# Designing a minibinder against a Rhodobacterales DUF1127 protein

The target is a DUF1127 domain-containing protein from Rhodobacterales.

Target sequence: MAHYTDISRTAGTGLISVVRNMVEGIRLSFARQRAFTTTYNQLDALSDHELADIGLSRGDILDIARETAARI

Starting binder: MSEFKRKALRFLKEFREILKSYIDPKTADEAIDKMEEVLESQNPDSRVDKIQVILPLIEIVEEAVKKSGKPLSEKEPKALKRKLVSGLKGAL

In silico complex, binder last:
Amino acid sequence: MAHYTDISRTAGTGLISVVRNMVEGIRLSFARQRAFTTTYNQLDALSDHELADIGLSRGDILDIARETAARI
Amino acid sequence: MSEFKRKALRFLKEFREILKSYIDPKTADEAIDKMEEVLESQNPDSRVDKIQVILPLIEIVEEAVKKSGKPLSEKEPKALKRKLVSGLKGAL
């Protein structure tokens, strides 16, 4: 029945959404950790002069990497 | 178009010729085309967002140097990175 939805199908769809949301939450956490590590390593690889050219000091690297991850 | 994007794209026109003097012109053109595409797809307004645009551009250049396979000295890839960052300073 094309317009008919029983409770069993609706409950199954709800469970799939919960699992998908949990997987997405885990992926977001990994994406944030990757963004932090990548940003930190990229900035750490710059010389002091290169950091200054983009308006940073070496002491700023941690804060920038944290902010980058948080914005994801 | 933002002032950051306009200045960065203008610098990349100059940097294309610089990069061609260090690596294979086809590889250099591909790298610059990728960098321009990254810039054109973005509209950063904060310092953190501008930095997040600049960091991939550095990565593209480093990958292009590695892909080109030219026997460069240890100093030459560092000089290219320095020139790129220095040139992009003017857009910030």
């Amino acid at each position: 029945m094309a317009h008919y939805t029983d409770i069993s199908r609706t409950a199954g769809t709800g469970l799939i959404s919960v699992v998908r949301n949990m997987v997405e939450g885990i992926r977001l956490s990994f994406a944030r950790q990757r963004a932090f590590t990548t940003t930190y390593n990229q900035l750490d690889a710059l010389s002091d002069h290169e950091l200054a050219d983009i308006g940073l000091s070496r002491g700023d690297i941690l804060d920038i990497a944290r902010e980058t991850a948080a914005r994801i | 178009m933002s002032e950051f994007k306009r200045k960065a794209l203008r610098f990349l026109k100059e940097f294309r010729e610089i990069l061609k003097s260090y690596i294979d012109p086809k590889t250099a053109d591909e790298a610059i085309d990728k960098m321009e595409e990254v810039l054109e797809s973005q509209n950063p307004d904060s310092r953190v967002d501008k930095i997040q645009v600049i960091l991939p551009l550095i990565e593209i250049v480093e990958e292009a140097v590695k892909k080109s396979g030219k026997p460069l000295s240890e100093k030459e890839p560092k000089a290219l990175k320095r020139k790129l960052v220095s040139g992009l300073k003017g857009a910030l």

All structures and binding effects described here are computed and would need experiments to confirm them.

## The contact surfaces of helices 3 and 4

As a variant of the starting design, L55M+K89R is predicted to be a far weaker binder. In the original, L55 on binder helix 3 rests against target Q42 and L43, while K89 on helix 4 forms a salt bridge with target D53. Although both substitutions are conservative, no reliable complex emerges, and their effects cannot be separated.

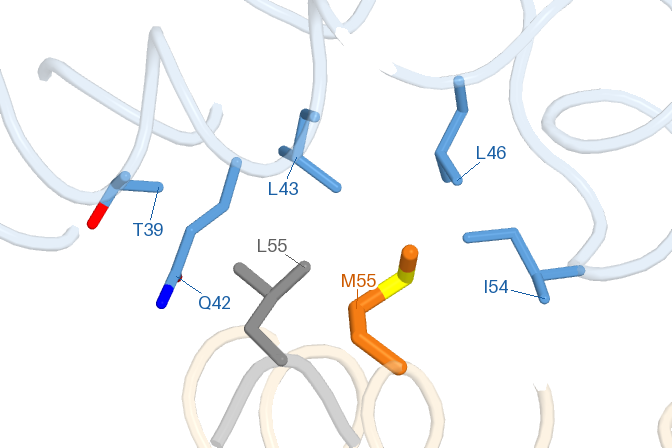
L55M near target Q42 and L43, with the old side chain in gray, the new one in orange and target residues in blue. Throughout, dashed lines are the polar contacts of just the one model drawn; a bond that most other predictions lack is treated as absent in the text.

Judged against the starting design, V85I+L92M confers improved predicted binding and becomes the running best. On helix 4, I85 keeps valine's contact with target E50 and also reaches L46, while the terminal M92 lies against target I54 as leucine did. The added nonpolar contact may help, although binder R82 loses a backbone hydrogen bond to E50.

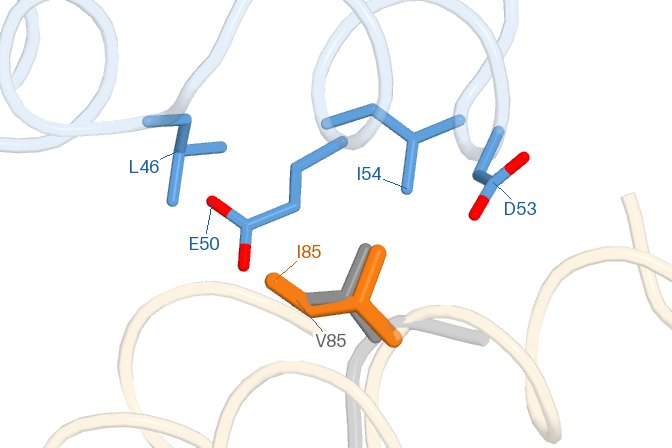
V85I beside target L46 and E50.

K81R+R82S, when compared with the running best, produces tighter modelled binding and is carried forward. R81 retains lysine's packing on target L46, adding a salt bridge to E50 and a hydrogen bond to the A45 backbone. Where R82 engaged target H49, S82 packs against E50 and hydrogen-bonds to it, partly through the backbone. Together, the pair plausibly satisfies this acidic residue better.

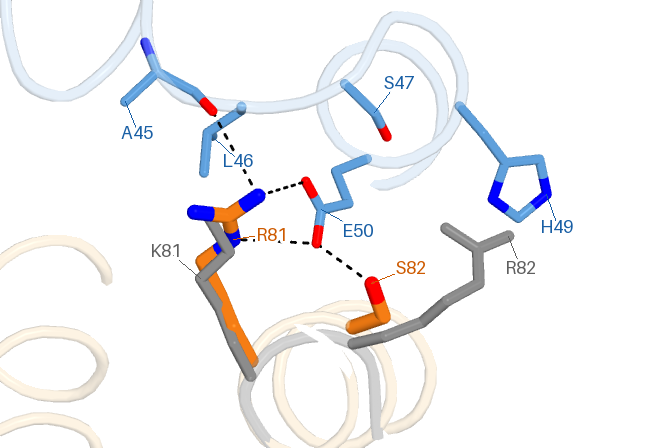
K81R+R82S among target A45, L46, H49 and E50.

Predicted affinity for V48S+I85W falls sharply, and the variant has no dependable bound arrangement. V48 on helix 3 had packed against target E67 and R71, and I85 against L46 and E50. Serine offers less nonpolar surface and tryptophan needs much more room, so either could be responsible.

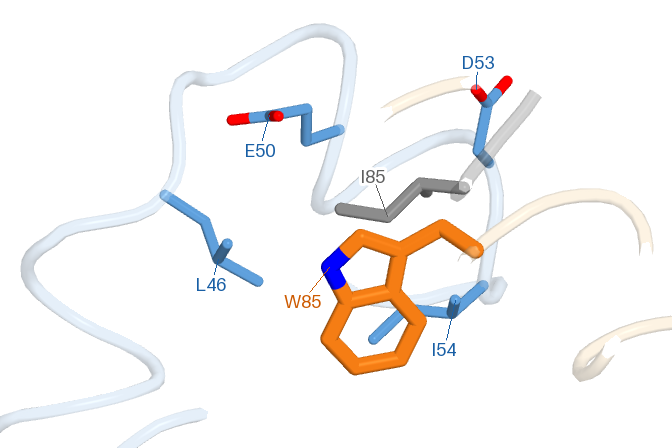
I85W near target L46, E50 and I54.

As a variant of the running best, M1S+I51V is predicted to be about equally effective, and it is not retained. Binder position 1 has no lasting target contact with either residue. Shortening I51 on helix 3 shifts its packing from target L56 to L43, and binder I54 now meets target I54, suggesting that this hydrophobic patch allows some rearrangement.

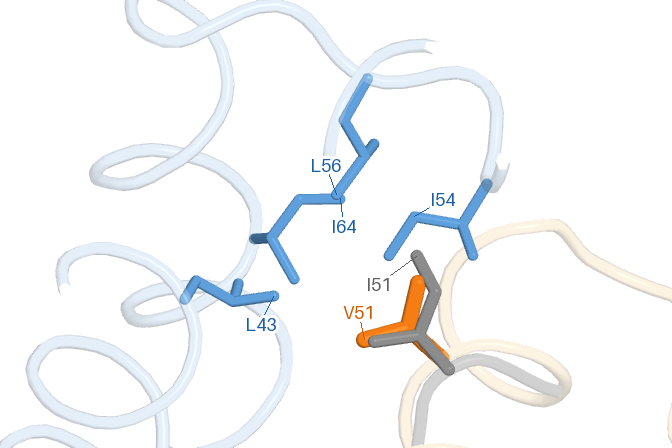
I51V beside target L43, I54 and L56.

Judged against the running best, I85W+S86R confers greatly diminished predicted binding. It replaces the isoleucine against target L46 and E50 and the neighbouring serine that grazes D53. Tryptophan at 85 again accompanies an unreliable complex, which hints at crowding, although it is never tested alone.

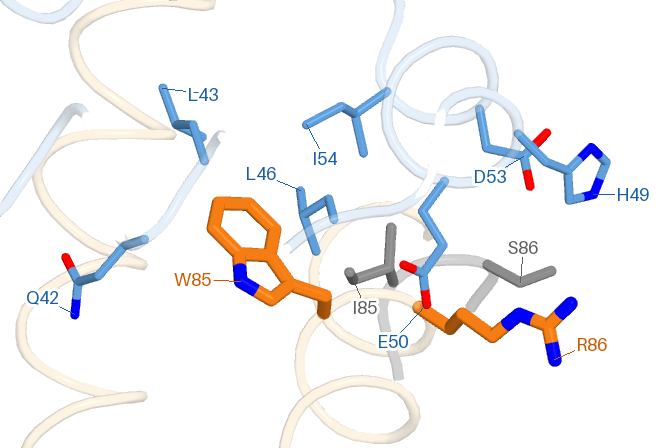
I85W+S86R near target L46, E50 and D53.

V48H+L55S, when compared with the running best, produces much looser modelled binding. H48 extends valine's contacts with target E67 and R71 to I64 and T68, and hydrogen-bonds to T68 and R71. S55 trades leucine's packing on target Q42 and L43 for a hydrogen bond to Q42. The new polar contacts may be poor compensation for lost hydrophobic burial.

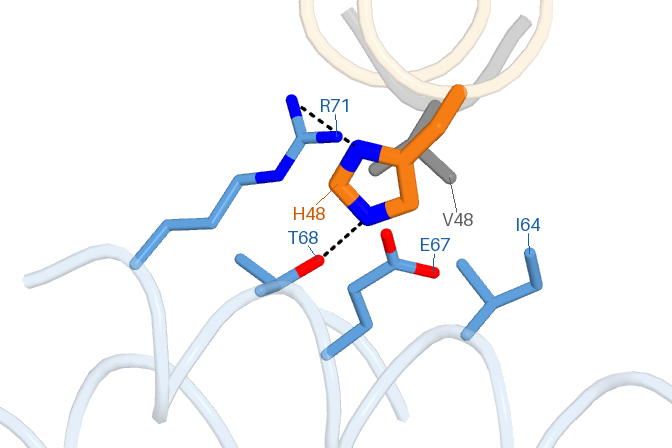
V48H beside target I64, E67, T68 and R71.

Predicted affinity for S82G+K89L drops steeply, leaving no trustworthy bound model. Glycine removes the serine side chain next to target E50 and may loosen helix 4, while leucine cannot reproduce the salt bridge to target D53. Both substitutions take polar partners away from an acidic surface.

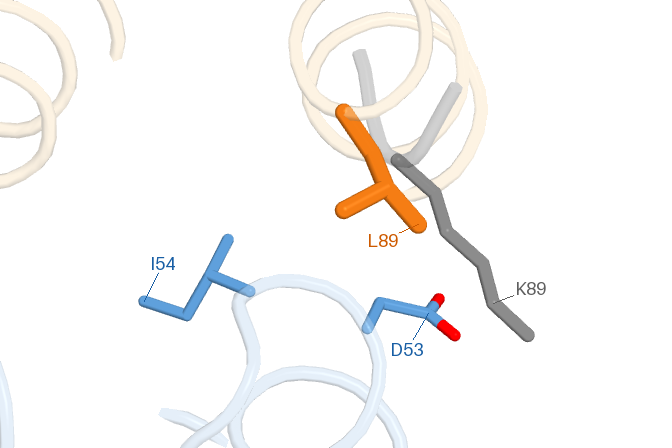
K89L near target D53 and I54.

As a variant of the running best, S46V+L55F is expected to bind about equally well, and it is set aside. In the loop before helix 3, valine gives up serine's hydrogen bond to target R71 and only brushes it. F55 preserves the packing on target Q42 and L43 and adds L46. The ring appears to fit, though a gain there could mask a loss at binder position 46.

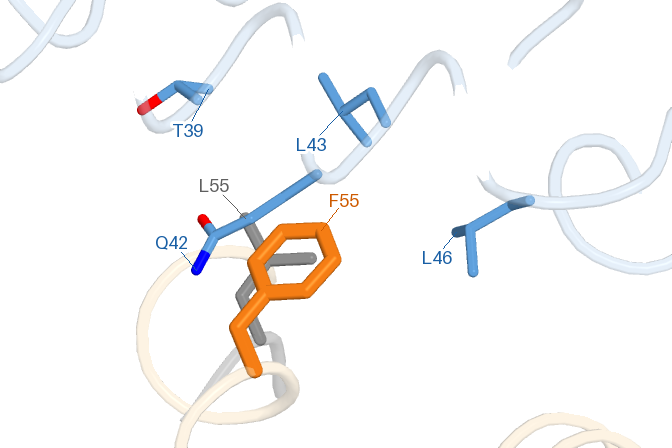
L55F beside target Q42, L43 and L46.

Judged against the running best, R81H+I85P confers far poorer predicted binding, with no credible complex. The shorter, mostly neutral histidine is unlikely to replace arginine's salt bridge to target E50. Proline removes the isoleucine lying against L46 and E50 and, lacking a backbone NH, may distort helix 4.

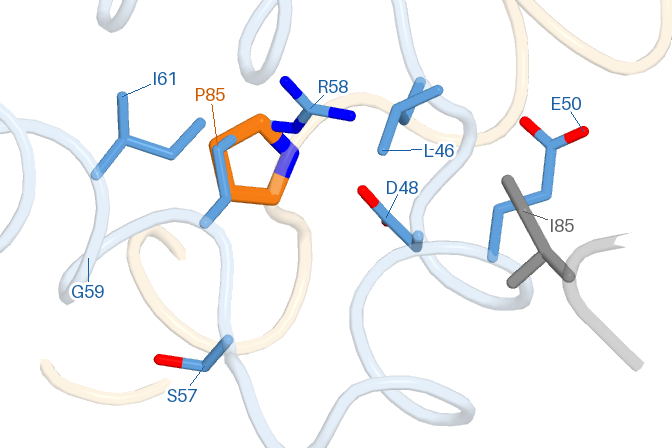
I85P overlaid on the earlier design's pose, with target L46, D48 and E50.

## Helix 3 and its partners from T39 to R71

V48A+Q52H, when compared with the running best, produces looser modelled binding. A48 scarcely reaches target E67 and R71, where valine packed. Q52 had hydrogen-bonded to target T39 and T68, whereas H52 bonds to T68 and R71, and binder S46 loses its bond to R71. Thinner packing or the rearranged polar network could explain the decline.

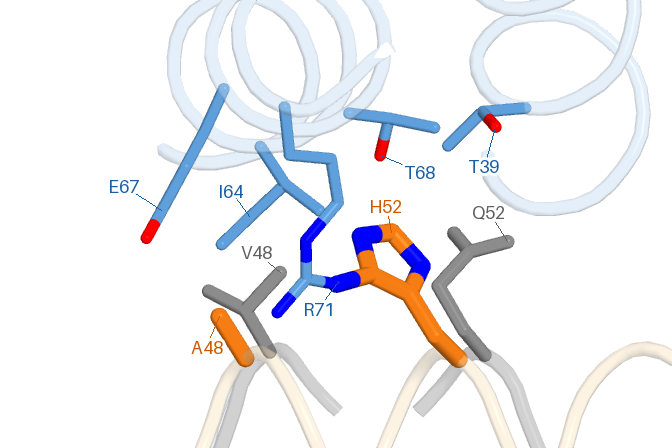
Q52H+V48A among target T39, E67, T68 and R71.

Predicted affinity for R47N+I51N goes down greatly, and the binding position becomes uncertain. Binder R47 only skims target G55 in the running best, but I51 packs against L56. An amide in that hydrophobic patch seems the likelier problem, since the variant with valine there held its ground.

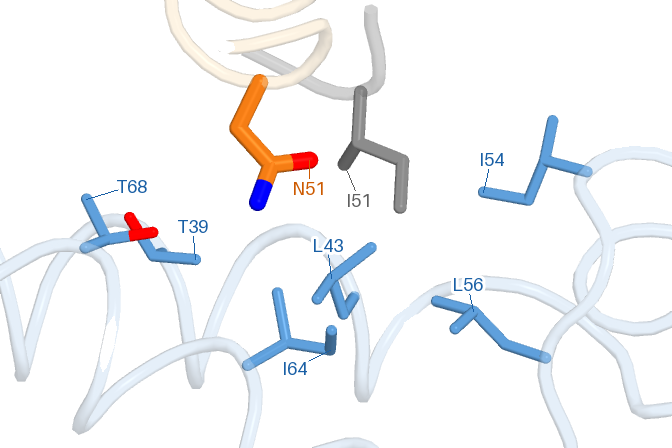
I51N overlaid on the earlier design's pose, with target L43, I54 and L56.

As a variant of the running best, V48K+R81H is predicted to be a much weaker binder. K48 replaces valine's packing on target E67 and R71 with glancing contacts to I64 and the like-charged R71. H81 keeps none of arginine's contacts with target A45, L46 and E50. Packing shifts elsewhere, and binder S46 and Q52 lose hydrogen bonds to R71 and T39 respectively, so the disturbance appears widespread.

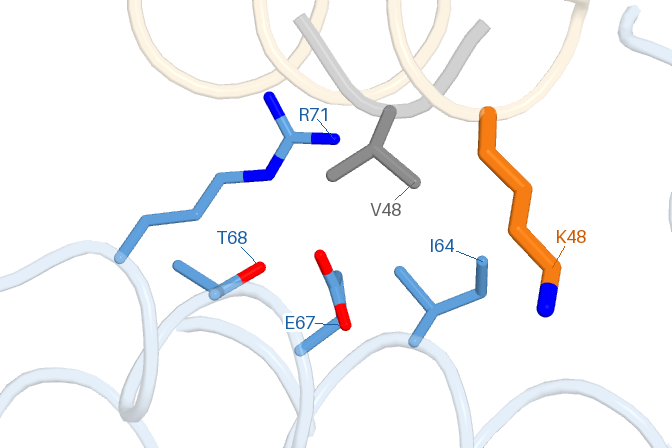
V48K near target I64, E67 and R71.

## The surfaces around Q42, E50 and D53

Judged against the running best, L55M+S86D confers greatly diminished predicted binding. M55 packs on target Q42 and L43 as leucine does, but D86 puts a negative charge beside target D53, which serine only grazed. Binder Q52 also loses its bond to T39. Repulsion is a plausible cause, although methionine's presence in the first step leaves it under suspicion too.

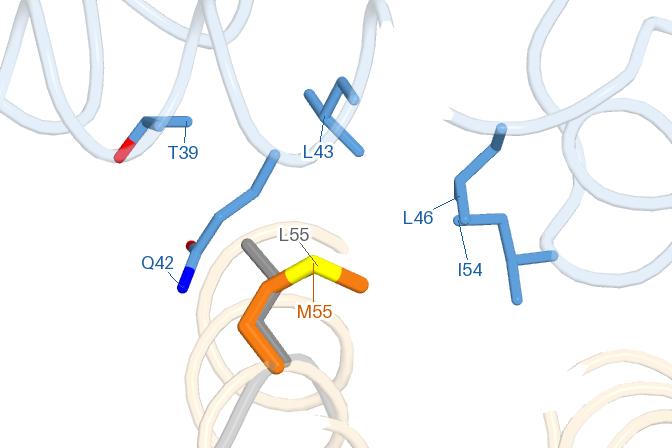
L55M beside target T39, Q42 and L43.

L55A+S86T, when compared with the running best, produces far looser modelled binding. T86 gains a hydrogen bond to target D53, but A55 loses L43 and hardly reaches Q42. The Q52 bond to target T39 and the S82 packing on target E50 also disappear. As with serine, a small residue at binder position 55 probably leaves the site underfilled.

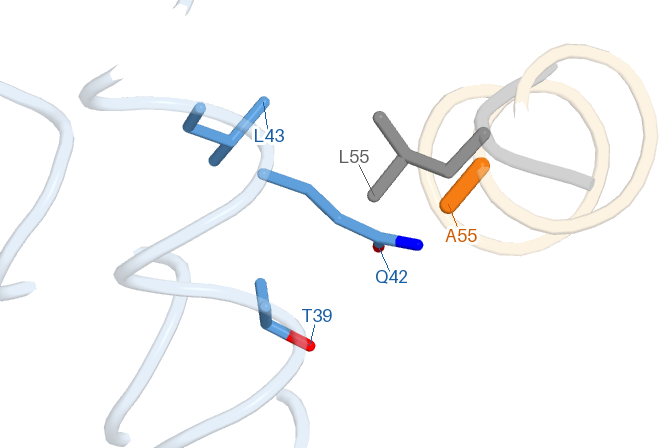
L55A near target T39, Q42 and L43.

Predicted affinity for K78R+I85V stays about the same, and the running best is unchanged. Either basic residue at binder position 78 makes only marginal contact with target E50. V85 keeps E50 but loses L46, while binder R47 gains a hydrogen bond to the target G55 backbone. This near tie cautions against crediting the second step's gain to I85 alone.

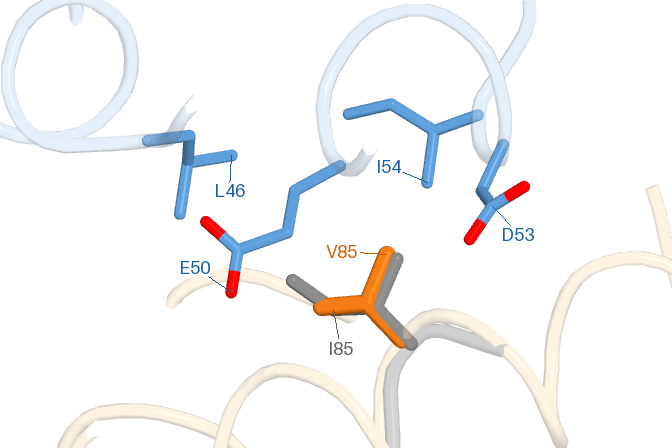
I85V beside target L46 and E50.

As a variant of the running best, P56A+S86A is predicted to be a stronger binder, and it is kept. Binder position 56 has no steady target contact before or after, and A86 grazes target D53 much as serine did, so direct contacts do not explain the gain. Alanine may steady both helices, and elsewhere binder R47 bonds to the target G55 backbone and binder I54 packs against target I54.

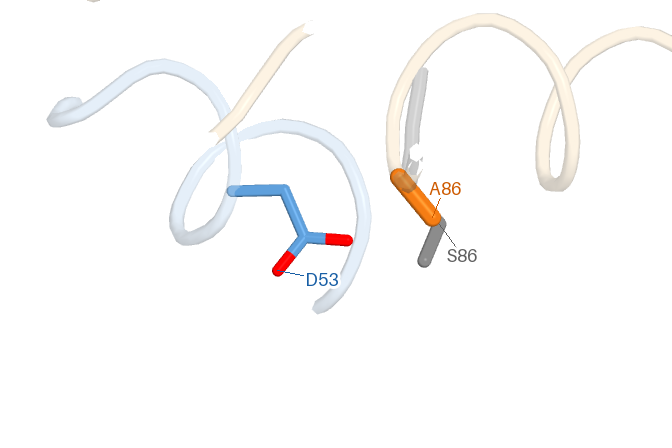
S86A next to target D53.

## The interface as a whole

The best design carries P56A+K81R+R82S+V85I+S86A+L92M. It has a confidently modelled interface and is predicted to bind far better than the starting design.

Final binder: MSEFKRKALRFLKEFREILKSYIDPKTADEAIDKMEEVLESQNPDSRVDKIQVILALIEIVEEAVKKSGKPLSEKEPKALRSKLIAGLKGAM

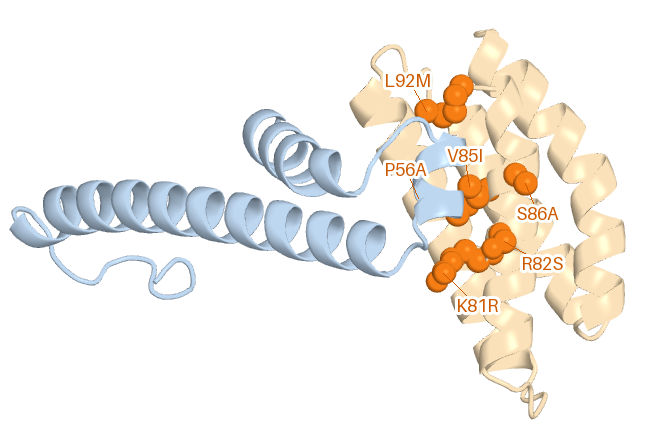
The final complex, with the target in pale blue, the binder in pale orange and side chains that differ from the start as orange spheres.

Because the substitutions come in pairs, preferences at single positions remain inferences. On binder helix 3, the predictions favor nonpolar packing: valine at 48 against target E67 and R71, isoleucine or valine at 51 in the L43/L56 patch, and leucine or phenylalanine at 55 against Q42 and L43. Alongside these, binder Q52 hydrogen-bonds to target T39 and T68, and binder S46 and D49 engage R71.

On helix 4, the predictions favor partners for the target's acidic residues, with R81 and S82 at E50 and K89 at D53. Isoleucine or valine suits binder position 85, and the terminal M92 covers target I54. Alanines at binder positions 56 and 86 are favored as a pair.

The predictions argue against small residues at binder position 55, asparagine at 51, histidine at 81, tryptophan or proline at 85, and a negative charge at 86. No variant that replaces V48 or K89 fares well, and extra hydrogen bonds do not appear to make up for lost hydrophobic packing.